Our target is a DUF2288 domain-containing protein from Gammaproteobacteria, and the stretch we use may be just one domain of it.

Target sequence: MSVLDDPNLDLESRLNGQTGRIGWHELERYYARGVVRQVAKGLDLIAVGKAIIDNDQTQVEAWINNEQLRVPEDDQALAWHERNAELWALVIAPWVLVQEA

Starting binder, 66 residues: MSSRYRFVFRRAMERLRGLSAEIAEEAGGDQRIFLELADAALDRVEEELRREYGEEWVEEFRRYPF

Computed backbone of the complex, before any changes:
């Protein structure tokens, strides 16, 4: 906690409140639309959301190049469909960031 | 992507990102409602692109990176 206001804390708090668990069947229409992005399990979902909102292109490109931020392949989506996988989801319009629990 | 698209698409994406807080408030903490509202906002932006620039621009917008 800081006596001085920290804008990063306000954004982080908002993004945390926008994060929740959703089953894959409810996300499939967005995947079909091409707006779902998978975040690697070791990466902080909120940090990724902050970087996108801040338009930090260097960081986002680095994650894409390391395949830590990627479009799920159809085989992955099928596996999630078969078990109705429950994923962490953070919506940053138009993107839906998802991460396995 | 051609530079002719970049300026328009950057503004469209900034508009969508700017709507996120309003959409989150309207959803009242229900993430599924948030998803529907975000999808509707994307539909509206794509329809505007189609009306003003044509279907080619909508198809290019769908390939626009972050």

Every structure and every outcome you hear about here is computed, not measured, and any of these predictions could be mistaken.

## Round 1

The starting design is our first reference. Two replacements go in together: leucine 35 to isoleucine, and phenylalanine 66 to alanine. In the binder's second helix, Leu35 packs against the target's Tyr30, Val91 and Val96, and its backbone hydrogen-bonds to Tyr30. Phe66, in the binder's end loop, lies against the target's Arg37, Ile52, Val60, Ile64 and Trp95.

Predicted affinity falls, and the reference stays. The model can't place this variant reliably, so the contacts don't tell us why.

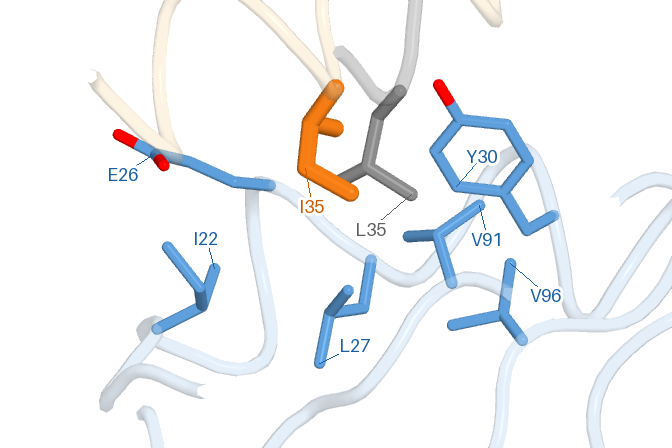
Leucine 35 to isoleucine, old side chain gray and new one orange, with the target's Tyr30, Val91 and Val96 in blue. Only one of the repeated predictions is pictured each time, with dashes for its possible hydrogen bonds; some don't hold up in repeat predictions, and the text doesn't count them.

## Round 2

Now serine 20 to threonine, on helix 1, and glutamine 31 to isoleucine, on helix 2. The side chain of Ser20 hydrogen-bonds to the backbone of the target's Ala93. Gln31 does the same with the backbones of Gln18 and Ala89, and also packs on Ile22 and Ala89.

The pair is predicted to be hugely advantageous. Both replacements carry forward as the new reference. Thr20 keeps its hydrogen bond; Ile31 gives up both of its own but still packs on Ile22 and Ala89. Perhaps a greasy side chain simply suits those greasy neighbours better than a polar one. Nearby, the binder's Arg17 also picks up contacts with the target's Ile53, Asn55 and Ala93, so we can't credit position 31 alone.

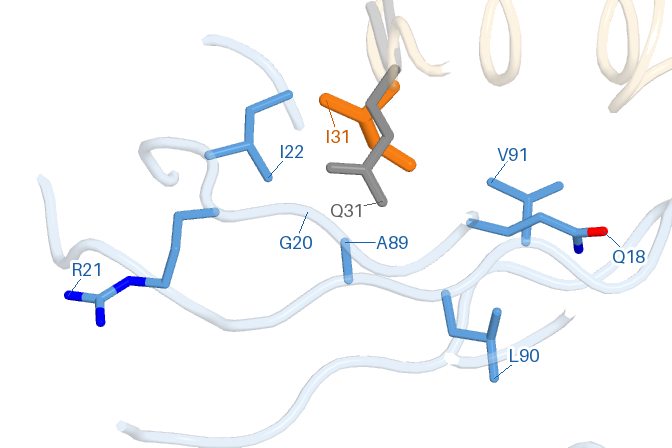
Glutamine 31 to isoleucine, with the target's Gln18, Ile22 and Ala89.

## Round 3

Back to helix 2, with leucine 35 to alanine and aspartate 39 to leucine. In the reference, Leu35 packs on the target's Leu27, Tyr30, Val91 and Val96. Asp39 touches Tyr30 and Arg33, forms a salt bridge with Arg33, and hydrogen-bonds to it through its backbone.

The variant scores far below the reference, which stands. Leucine has no charge to offer Arg33, but without a dependable pose we can't say that this explains the drop.

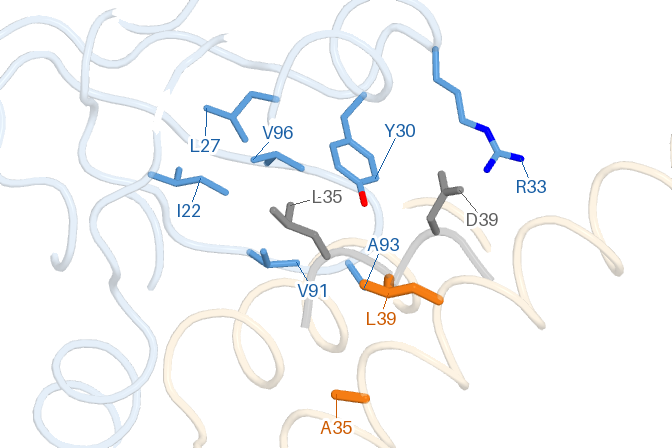
Leucine 35 to alanine and aspartate 39 to leucine, laid onto the earlier design's pose, with the target's Tyr30, Arg33 and Val91.

## Round 4

Four replacements this time: arginine 17 to threonine, isoleucine 31 to methionine, phenylalanine 34 to leucine, and phenylalanine 66 to isoleucine. Arg17 packs on the target's Ile52, Ile53 and Asn55 and shares a backbone hydrogen bond with Ala93. Ile31 sits on Ile22 and Ala89, Phe34 on Gln18 and Val91. Phe66 covers Arg37, Ile52, Val60, Ile64, Leu69 and Trp95.

The modelled interaction gets much weaker, and the reference is unchanged. Met31 actually touches more of the target than isoleucine did, and Leu34 keeps its contacts. Ile66 loses Val60 and Ile64, while Thr17 only grazes Arg14 and Ile53. The shorter threonine may be part of the problem, but four edits at once leave the blame shared.

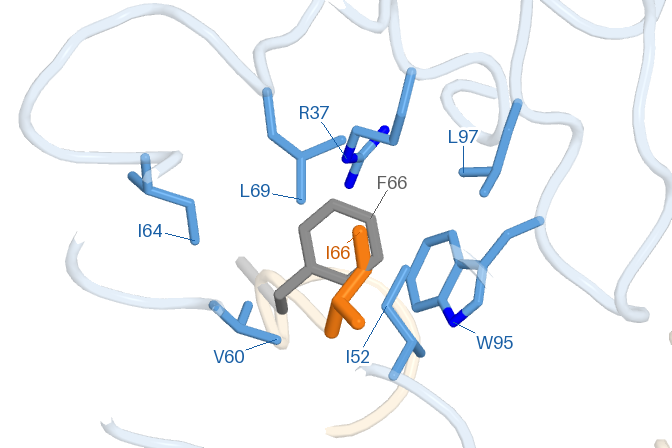
Phenylalanine 66 to isoleucine, with the target's Arg37, Ile52, Leu69 and Trp95.

## Round 5

Phenylalanine 34 to leucine returns, now beside phenylalanine 66 to proline. Their old contacts are as we just heard: Gln18 and Val91 for Phe34, a broad patch around Trp95 for Phe66.

Predicted affinity hardly moves, so the pair is tolerated but not adopted. Leu34 holds on to both partners, probably because it is still greasy enough for Val91. Pro66 keeps only Arg37 and Trp95, a smaller footprint with no clear penalty in this pairing.

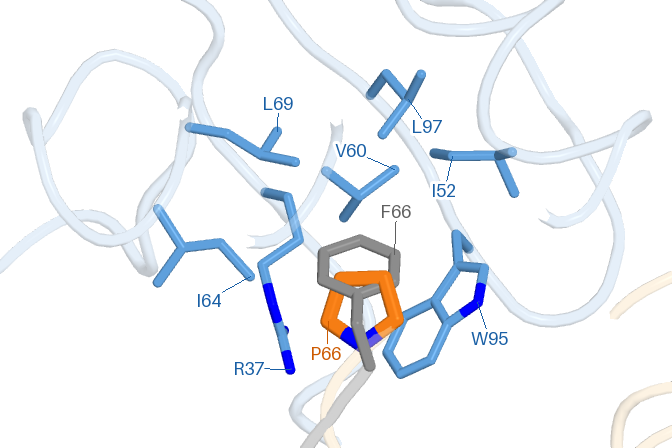
Phenylalanine 66 to proline, with the target's Arg37, Ile52, Ile64 and Trp95.

## Round 6

Next, isoleucine 31 to leucine and glutamate 46 to lysine. Ile31 packs on the target's Ile22 and Ala89. Glu46, further along the same helix, makes a salt bridge with Arg33.

This is predicted to be severely damaging, and we keep the reference. Leu31 trades Ala89 for Gly20. Lys46 now holds a positive charge close to the positive Arg33, and that repulsion is a likely contributor, though the two edits are not separated.

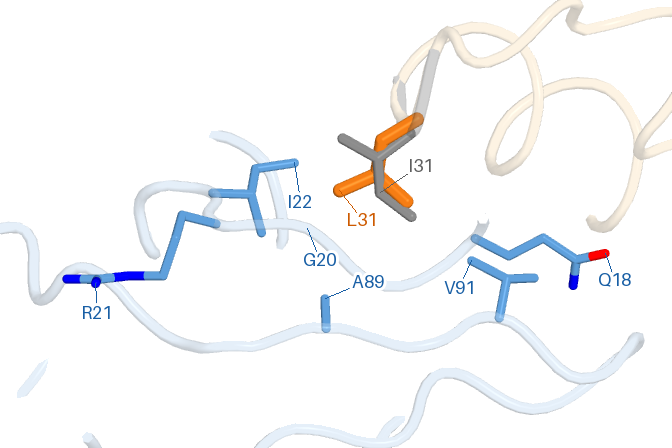
Isoleucine 31 to leucine, with the target's Gly20, Ile22 and Ala89.

## Round 7

Four replacements on helix 2: arginine 32 to tyrosine, leucine 35 to phenylalanine, aspartate 39 to glutamate, and aspartate 43 to serine. Arg32 packs on the target's Ile22 and Glu26 and pairs its charge with Glu26. Leu35 fills in against Leu27, Tyr30, Val91 and Val96. Asp39 and Asp43 both form salt bridges with Arg33.

Predicted affinity is far lower, and the reference holds. No trustworthy pose comes out. Tyrosine and serine are uncharged, so lost pairing with Glu26 and Arg33 may contribute, but the model can't confirm it.

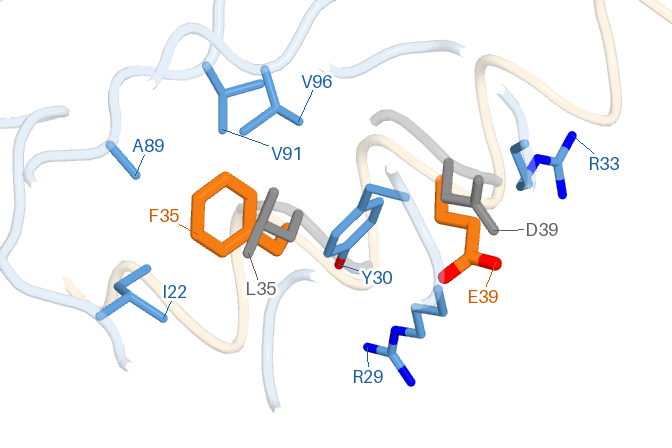
Leucine 35 to phenylalanine and aspartate 39 to glutamate, with the target's Tyr30, Arg33, Val91 and Val96.

## Round 8

Here we have aspartate 39 to arginine and glutamate 46 to lysine. In the reference, both acids form salt bridges with the target's Arg33, and Asp39 also packs on Tyr30.

The variant scores far below the reference, which stays put. The binding pose is again unreliable. Still, two acids facing a positive residue have become two positive side chains, and repulsion is a reasonable suspect.

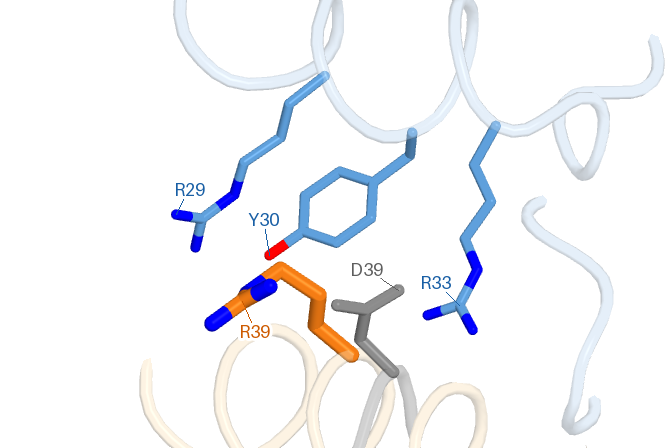
Aspartate 39 to arginine, laid onto the earlier design's pose, with the target's Arg29, Tyr30 and Arg33.

## Round 9

Arginine 10 to aspartate is on helix 1, where the old side chain has no lasting contact with the target. Alongside it comes phenylalanine 34 to alanine, on helix 2, where the ring packs on Gln18 and Val91.

Predicted affinity rises clearly, and both replacements join the reference. Asp10 has no steady contact either, and Ala34 keeps only Val91. Ile31 gains Gly20, but the contacts alone don't explain the improvement.

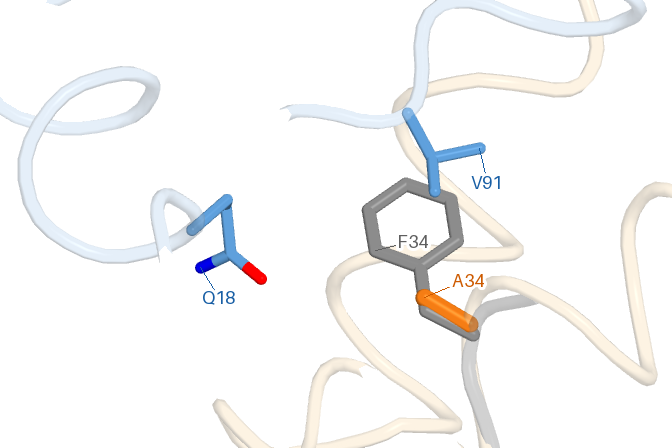
Phenylalanine 34 to alanine, with the target's Gln18 and Val91.

## Round 10

We try arginine 32 to leucine with leucine 42 to tyrosine. Arg32 packs on the target's Ile22 and Glu26, with a salt bridge to Glu26. Leu42 packs on Arg33 and Pro94.

The modelled interaction weakens greatly; the reference remains. Tyr42 keeps both of its partners, while Leu32 keeps Ile22 and loses Glu26. An uncharged side chain can't replace that salt bridge, which may account for part of the fall.

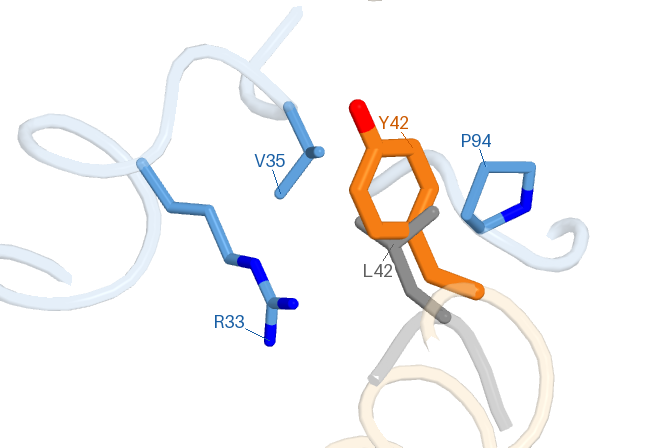
Leucine 42 to tyrosine, with the target's Arg33, Val35 and Pro94.

## Round 11

Position 42 again, leucine to tryptophan, along with proline 65 to leucine in the end loop. Leu42 sits on the target's Arg33 and Pro94; Pro65 makes only light contact with Trp95.

It is predicted to be strongly damaging, and nothing carries over. Trp42 adds Val35 to its contacts, and Leu65 brushes Arg37, Ile64 and Trp95. Meanwhile the binder's Met13 lets go of Pro94, and Arg17 loses Ile52 and its hydrogen bond with Ala93. The bulk of tryptophan may be disturbing its surroundings, but the leucine at 65 could share the blame.

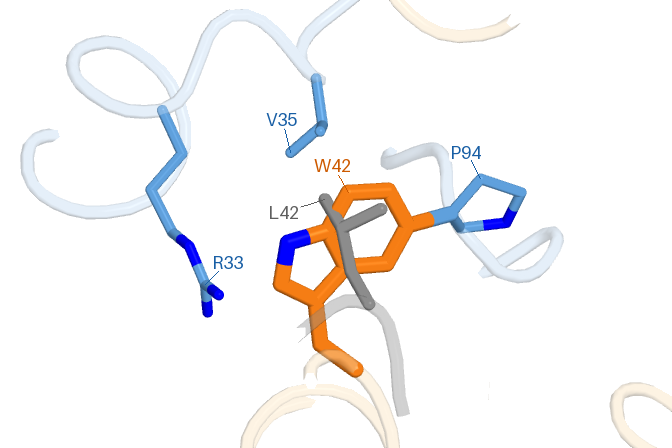
Leucine 42 to tryptophan, with the target's Arg33, Val35 and Pro94.

## Round 12

Isoleucine 31 to leucine comes back, paired with alanine 38 to tryptophan. Ile31 packs on the target's Gly20, Ile22 and Ala89. Ala38 just skims Val91 and Ala93.

Predicted affinity drops sharply, and the reference stands. Leu31 keeps all three contacts. Trp38 packs on Val91, Ala93, Pro94 and Val96, yet Met13 loses Trp95 and Arg17 loses Ile52 and Asn55. So large a side chain in alanine's place may crowd the interface, though the round doesn't isolate it.

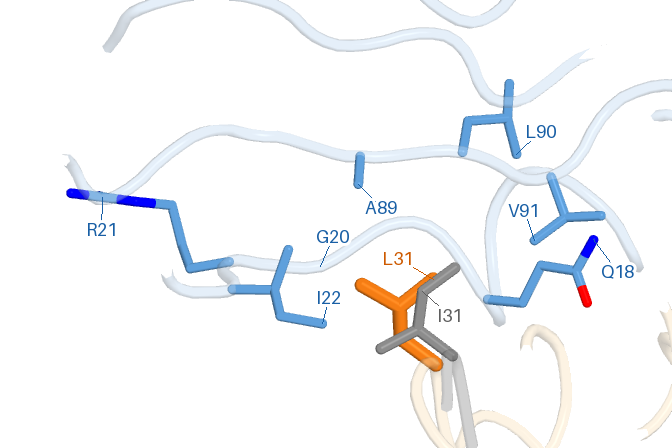
Isoleucine 31 to leucine, with the target's Gly20, Ile22 and Ala89.

## Round 13

Four replacements: leucine 35 to alanine, aspartate 39 to leucine, arginine 44 to glutamate, and phenylalanine 66 to proline. Leu35 packs on the target's Leu27, Tyr30, Val91 and Val96. Asp39 touches Tyr30 and holds Arg33 by a salt bridge and a backbone hydrogen bond. Arg44 has no steady partner, and Phe66 covers the patch around Trp95.

The variant scores clearly above the reference, and all four replacements carry forward. Ala35 keeps only Tyr30, Leu39 packs on Tyr30 and Arg33, Glu44 touches nothing steadily, and Pro66 rests on Ile52 and Trp95. The binder's Glu36 gains a hydrogen bond to Tyr30. Remember that the same changes at 35 and 39 fell badly in Round 3. Their effect seems to depend on the company they keep, and the contacts don't show which partner matters.

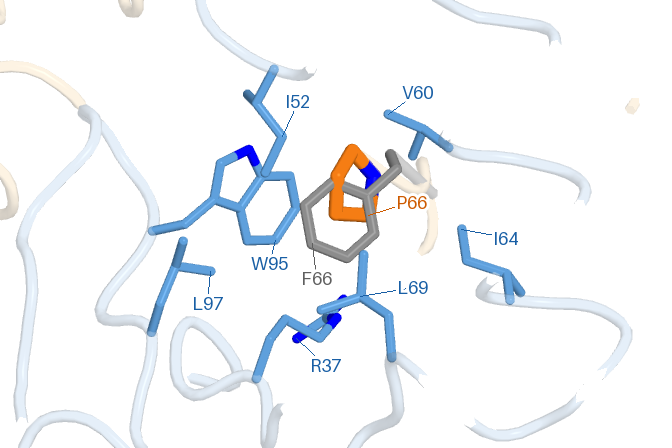
Phenylalanine 66 to proline, with the target's Arg37, Ile52, Ile64 and Trp95.

## Round 14

Now leucine 16 to histidine, arginine 32 to asparagine, alanine 34 to glutamine, and glutamate 36 to glutamine. Leu16 packs on the target's Pro94 and Ala34 on Val91. Arg32 forms a salt bridge with Glu26, and Glu36 forms one with Arg29 plus a hydrogen bond to Tyr30.

Predicted affinity is far lower, so the reference holds. The binder settles in a different pose. His16 meets Val91 and Ala93, Asn32 hydrogen-bonds to the backbone of Arg21, and Gln34 to the backbones of Gly17 and Thr19. Gln36 merely grazes Ile22. Two charged side chains have become neutral, and the loss of their salt bridges is a plausible part of the cost.

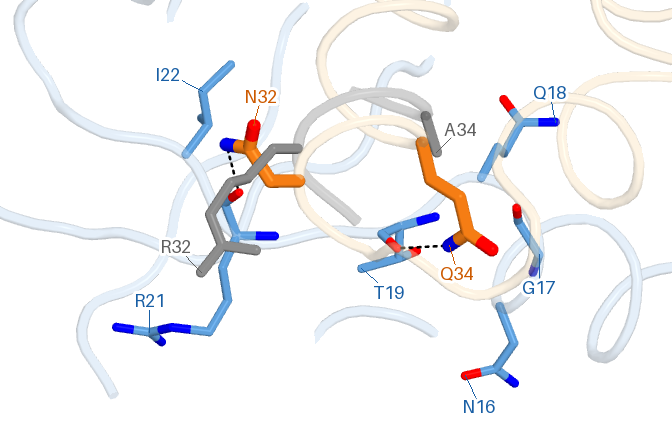
Arginine 32 to asparagine and alanine 34 to glutamine, the old binder laid onto the new pose, with the target's Gly17, Thr19 and Arg21.

## Round 15

Alanine 38 to leucine goes in with proline 66 to isoleucine. Ala38 packs on the target's Ala93 and Pro94, and Pro66 on Ile52 and Trp95.

The pair is predicted to be highly damaging and is dropped. Leu38 spreads over Val35, Val91, Ala93, Pro94 and Trp95, while Ile66 swaps Ile52 for Arg37. Elsewhere, Met13 loses Trp95 and Arg17 loses Ile53 and Asn55. As with tryptophan, the extra size at 38 may cost more than its contacts return.

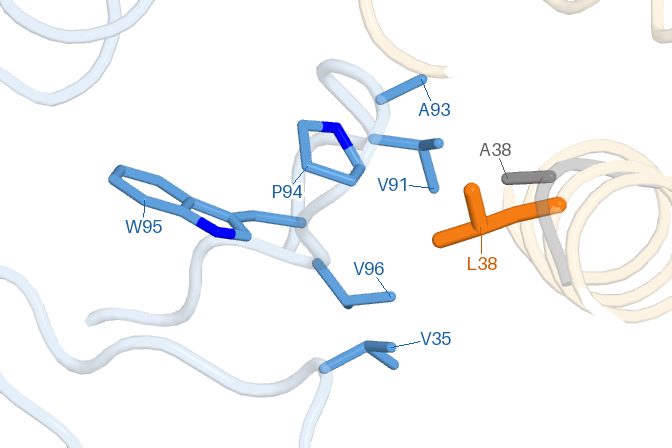
Alanine 38 to leucine, with the target's Val35, Val91, Ala93, Pro94 and Trp95.

## Round 16

On helix 1, aspartate 10 to serine and leucine 16 to phenylalanine. Asp10 lightly touches the target's Gln57; Leu16 packs on Pro94.

The modelled interaction becomes much weaker, and the reference is kept. Ser10 has no steady contact. Phe16 adds Ala93 to Pro94, but Arg17 loses Ile53 and its backbone hydrogen bond with Ala93, and Thr20 loses Ile92. The larger ring may be unsettling its neighbours, although serine 10 changes at the same time.

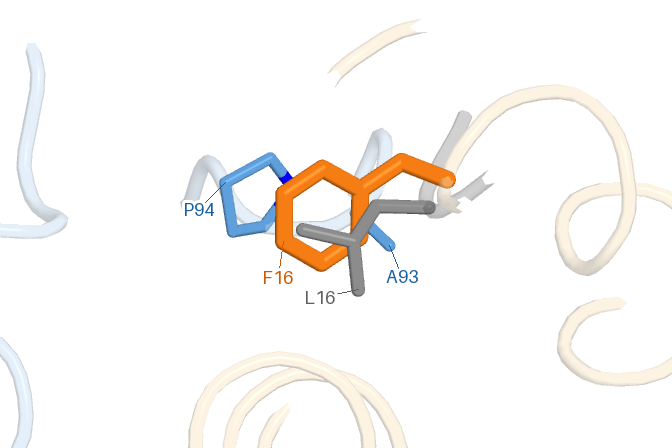
Leucine 16 to phenylalanine, with the target's Ala93 and Pro94.

## Round 17

We take alanine 35 to valine and proline 66 to alanine. Ala35 touches the target's Tyr30, and Pro66 packs on Ile52 and Trp95.

Predicted affinity is lower, plainly but not drastically, and the reference stays. Val35 regains Leu27, Val91 and Val96, while Ala66 keeps only Trp95. Glu36 loses its hydrogen bond to Tyr30. Extra greasy contact at 35 evidently doesn't rescue this pair, and the smaller alanine at 66 may be one reason.

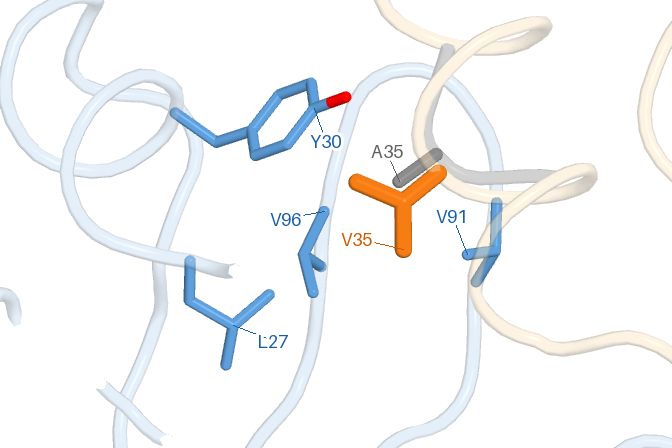
Alanine 35 to valine, with the target's Leu27, Tyr30, Val91 and Val96.

## Round 18

Alanine 24 to tyrosine is on helix 1, where the old residue packs on the target's Gln18. With it comes leucine 42 to lysine, in place of a side chain resting on Pro94.

There is essentially no change in predicted affinity, and the reference is retained. Tyr24 packs on Gln18 and Val91 and hydrogen-bonds to both of their backbones. Lys42 reaches Val35 and Pro94. But Ile31 loses Gly20 and Ile22, and Thr20 loses Ile53, so gains and losses may roughly cancel.

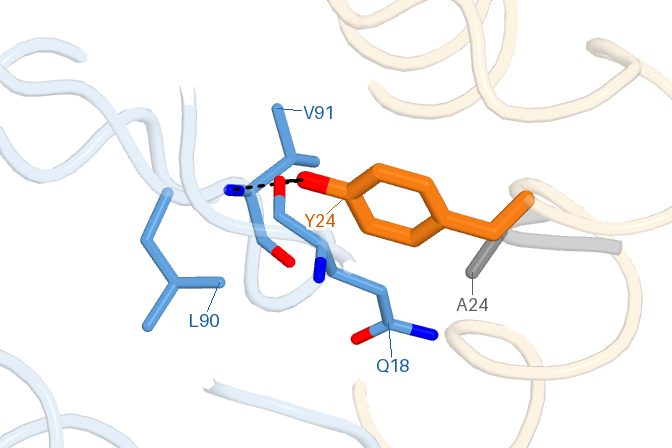
Alanine 24 to tyrosine, with the target's Gln18 and Val91.

## Round 19

Finally, isoleucine 23 to glutamate and leucine 42 to methionine. Ile23 barely meets the target's Ala93, and Leu42 packs on Pro94.

This scores far below the reference, which stands. The model offers no dependable pose. Glutamate puts a charge where a greasy side chain sat near Ala93, a possible cost, but methionine 42 is not cleared either.

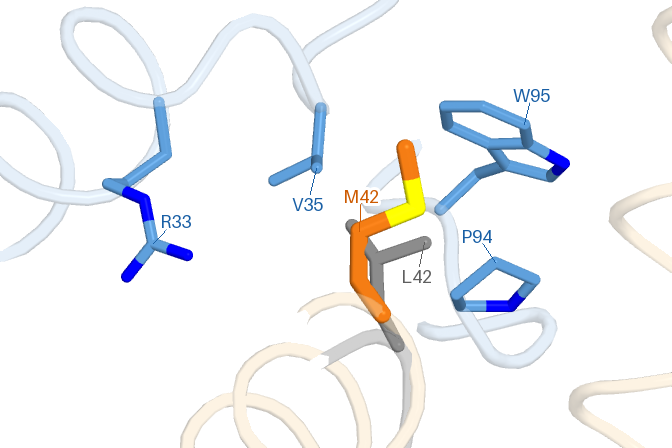
Leucine 42 to methionine, with the target's Arg33, Val35 and Pro94.

## Where we end up

The best design overall is the one from Round 13, with predicted affinity far above the starting binder's.

Final binder: MSSRYRFVFDRAMERLRGLTAEIAEEAGGDIRIAAELALAALDEVEEELRREYGEEWVEEFRRYPP

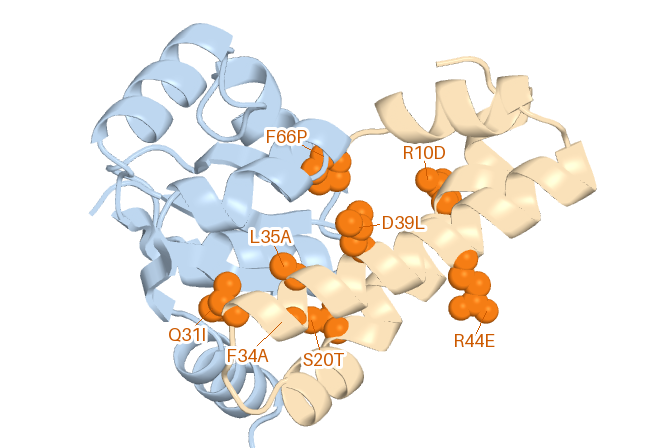
The whole final complex, target pale blue and binder pale orange, with the side chains that differ from the start as orange spheres.

## What this target wants from a binder

Nearly every lesson here comes from edits made together, so take these as what the predictions favor.

They favor matching charge. Asp43 and Glu46 on the binder answer the target's Arg33, Glu36 answers Arg29, and Arg32 answers Glu26. Lysine at 46 falls far short twice, and tyrosine, leucine and asparagine at 32 all do, always in company. Position 39 is more forgiving: leucine works there in the final setting, though not in an earlier one.

They favor isoleucine at 31, against the target's Gly20, Ile22 and Ala89. Leucine and methionine are greasy too, yet every set containing them does far worse.

They favor small side chains at 34, 35 and 38. Alanine at 34 and 35 arrives with sets that improve, and leucine or tryptophan at 38 comes with large losses despite touching more.

Along helix 1, they favor keeping Met13 and Leu16 near Pro94, Arg17 by Ile53 and Asn55, and Thr20 bonded to the backbone of Ala93. At 42, leucine is the safe choice; lysine is tolerated in one pairing, while tyrosine, tryptophan and methionine all sit in failing sets. At 66, proline suits the patch by Ile52 and Trp95 better than isoleucine or alanine appears to.

So avoid positive charge facing Arg33, avoid neutralizing the partner of Glu26, and don't add bulk merely to collect contacts. In these predictions, more touching is often not more binding.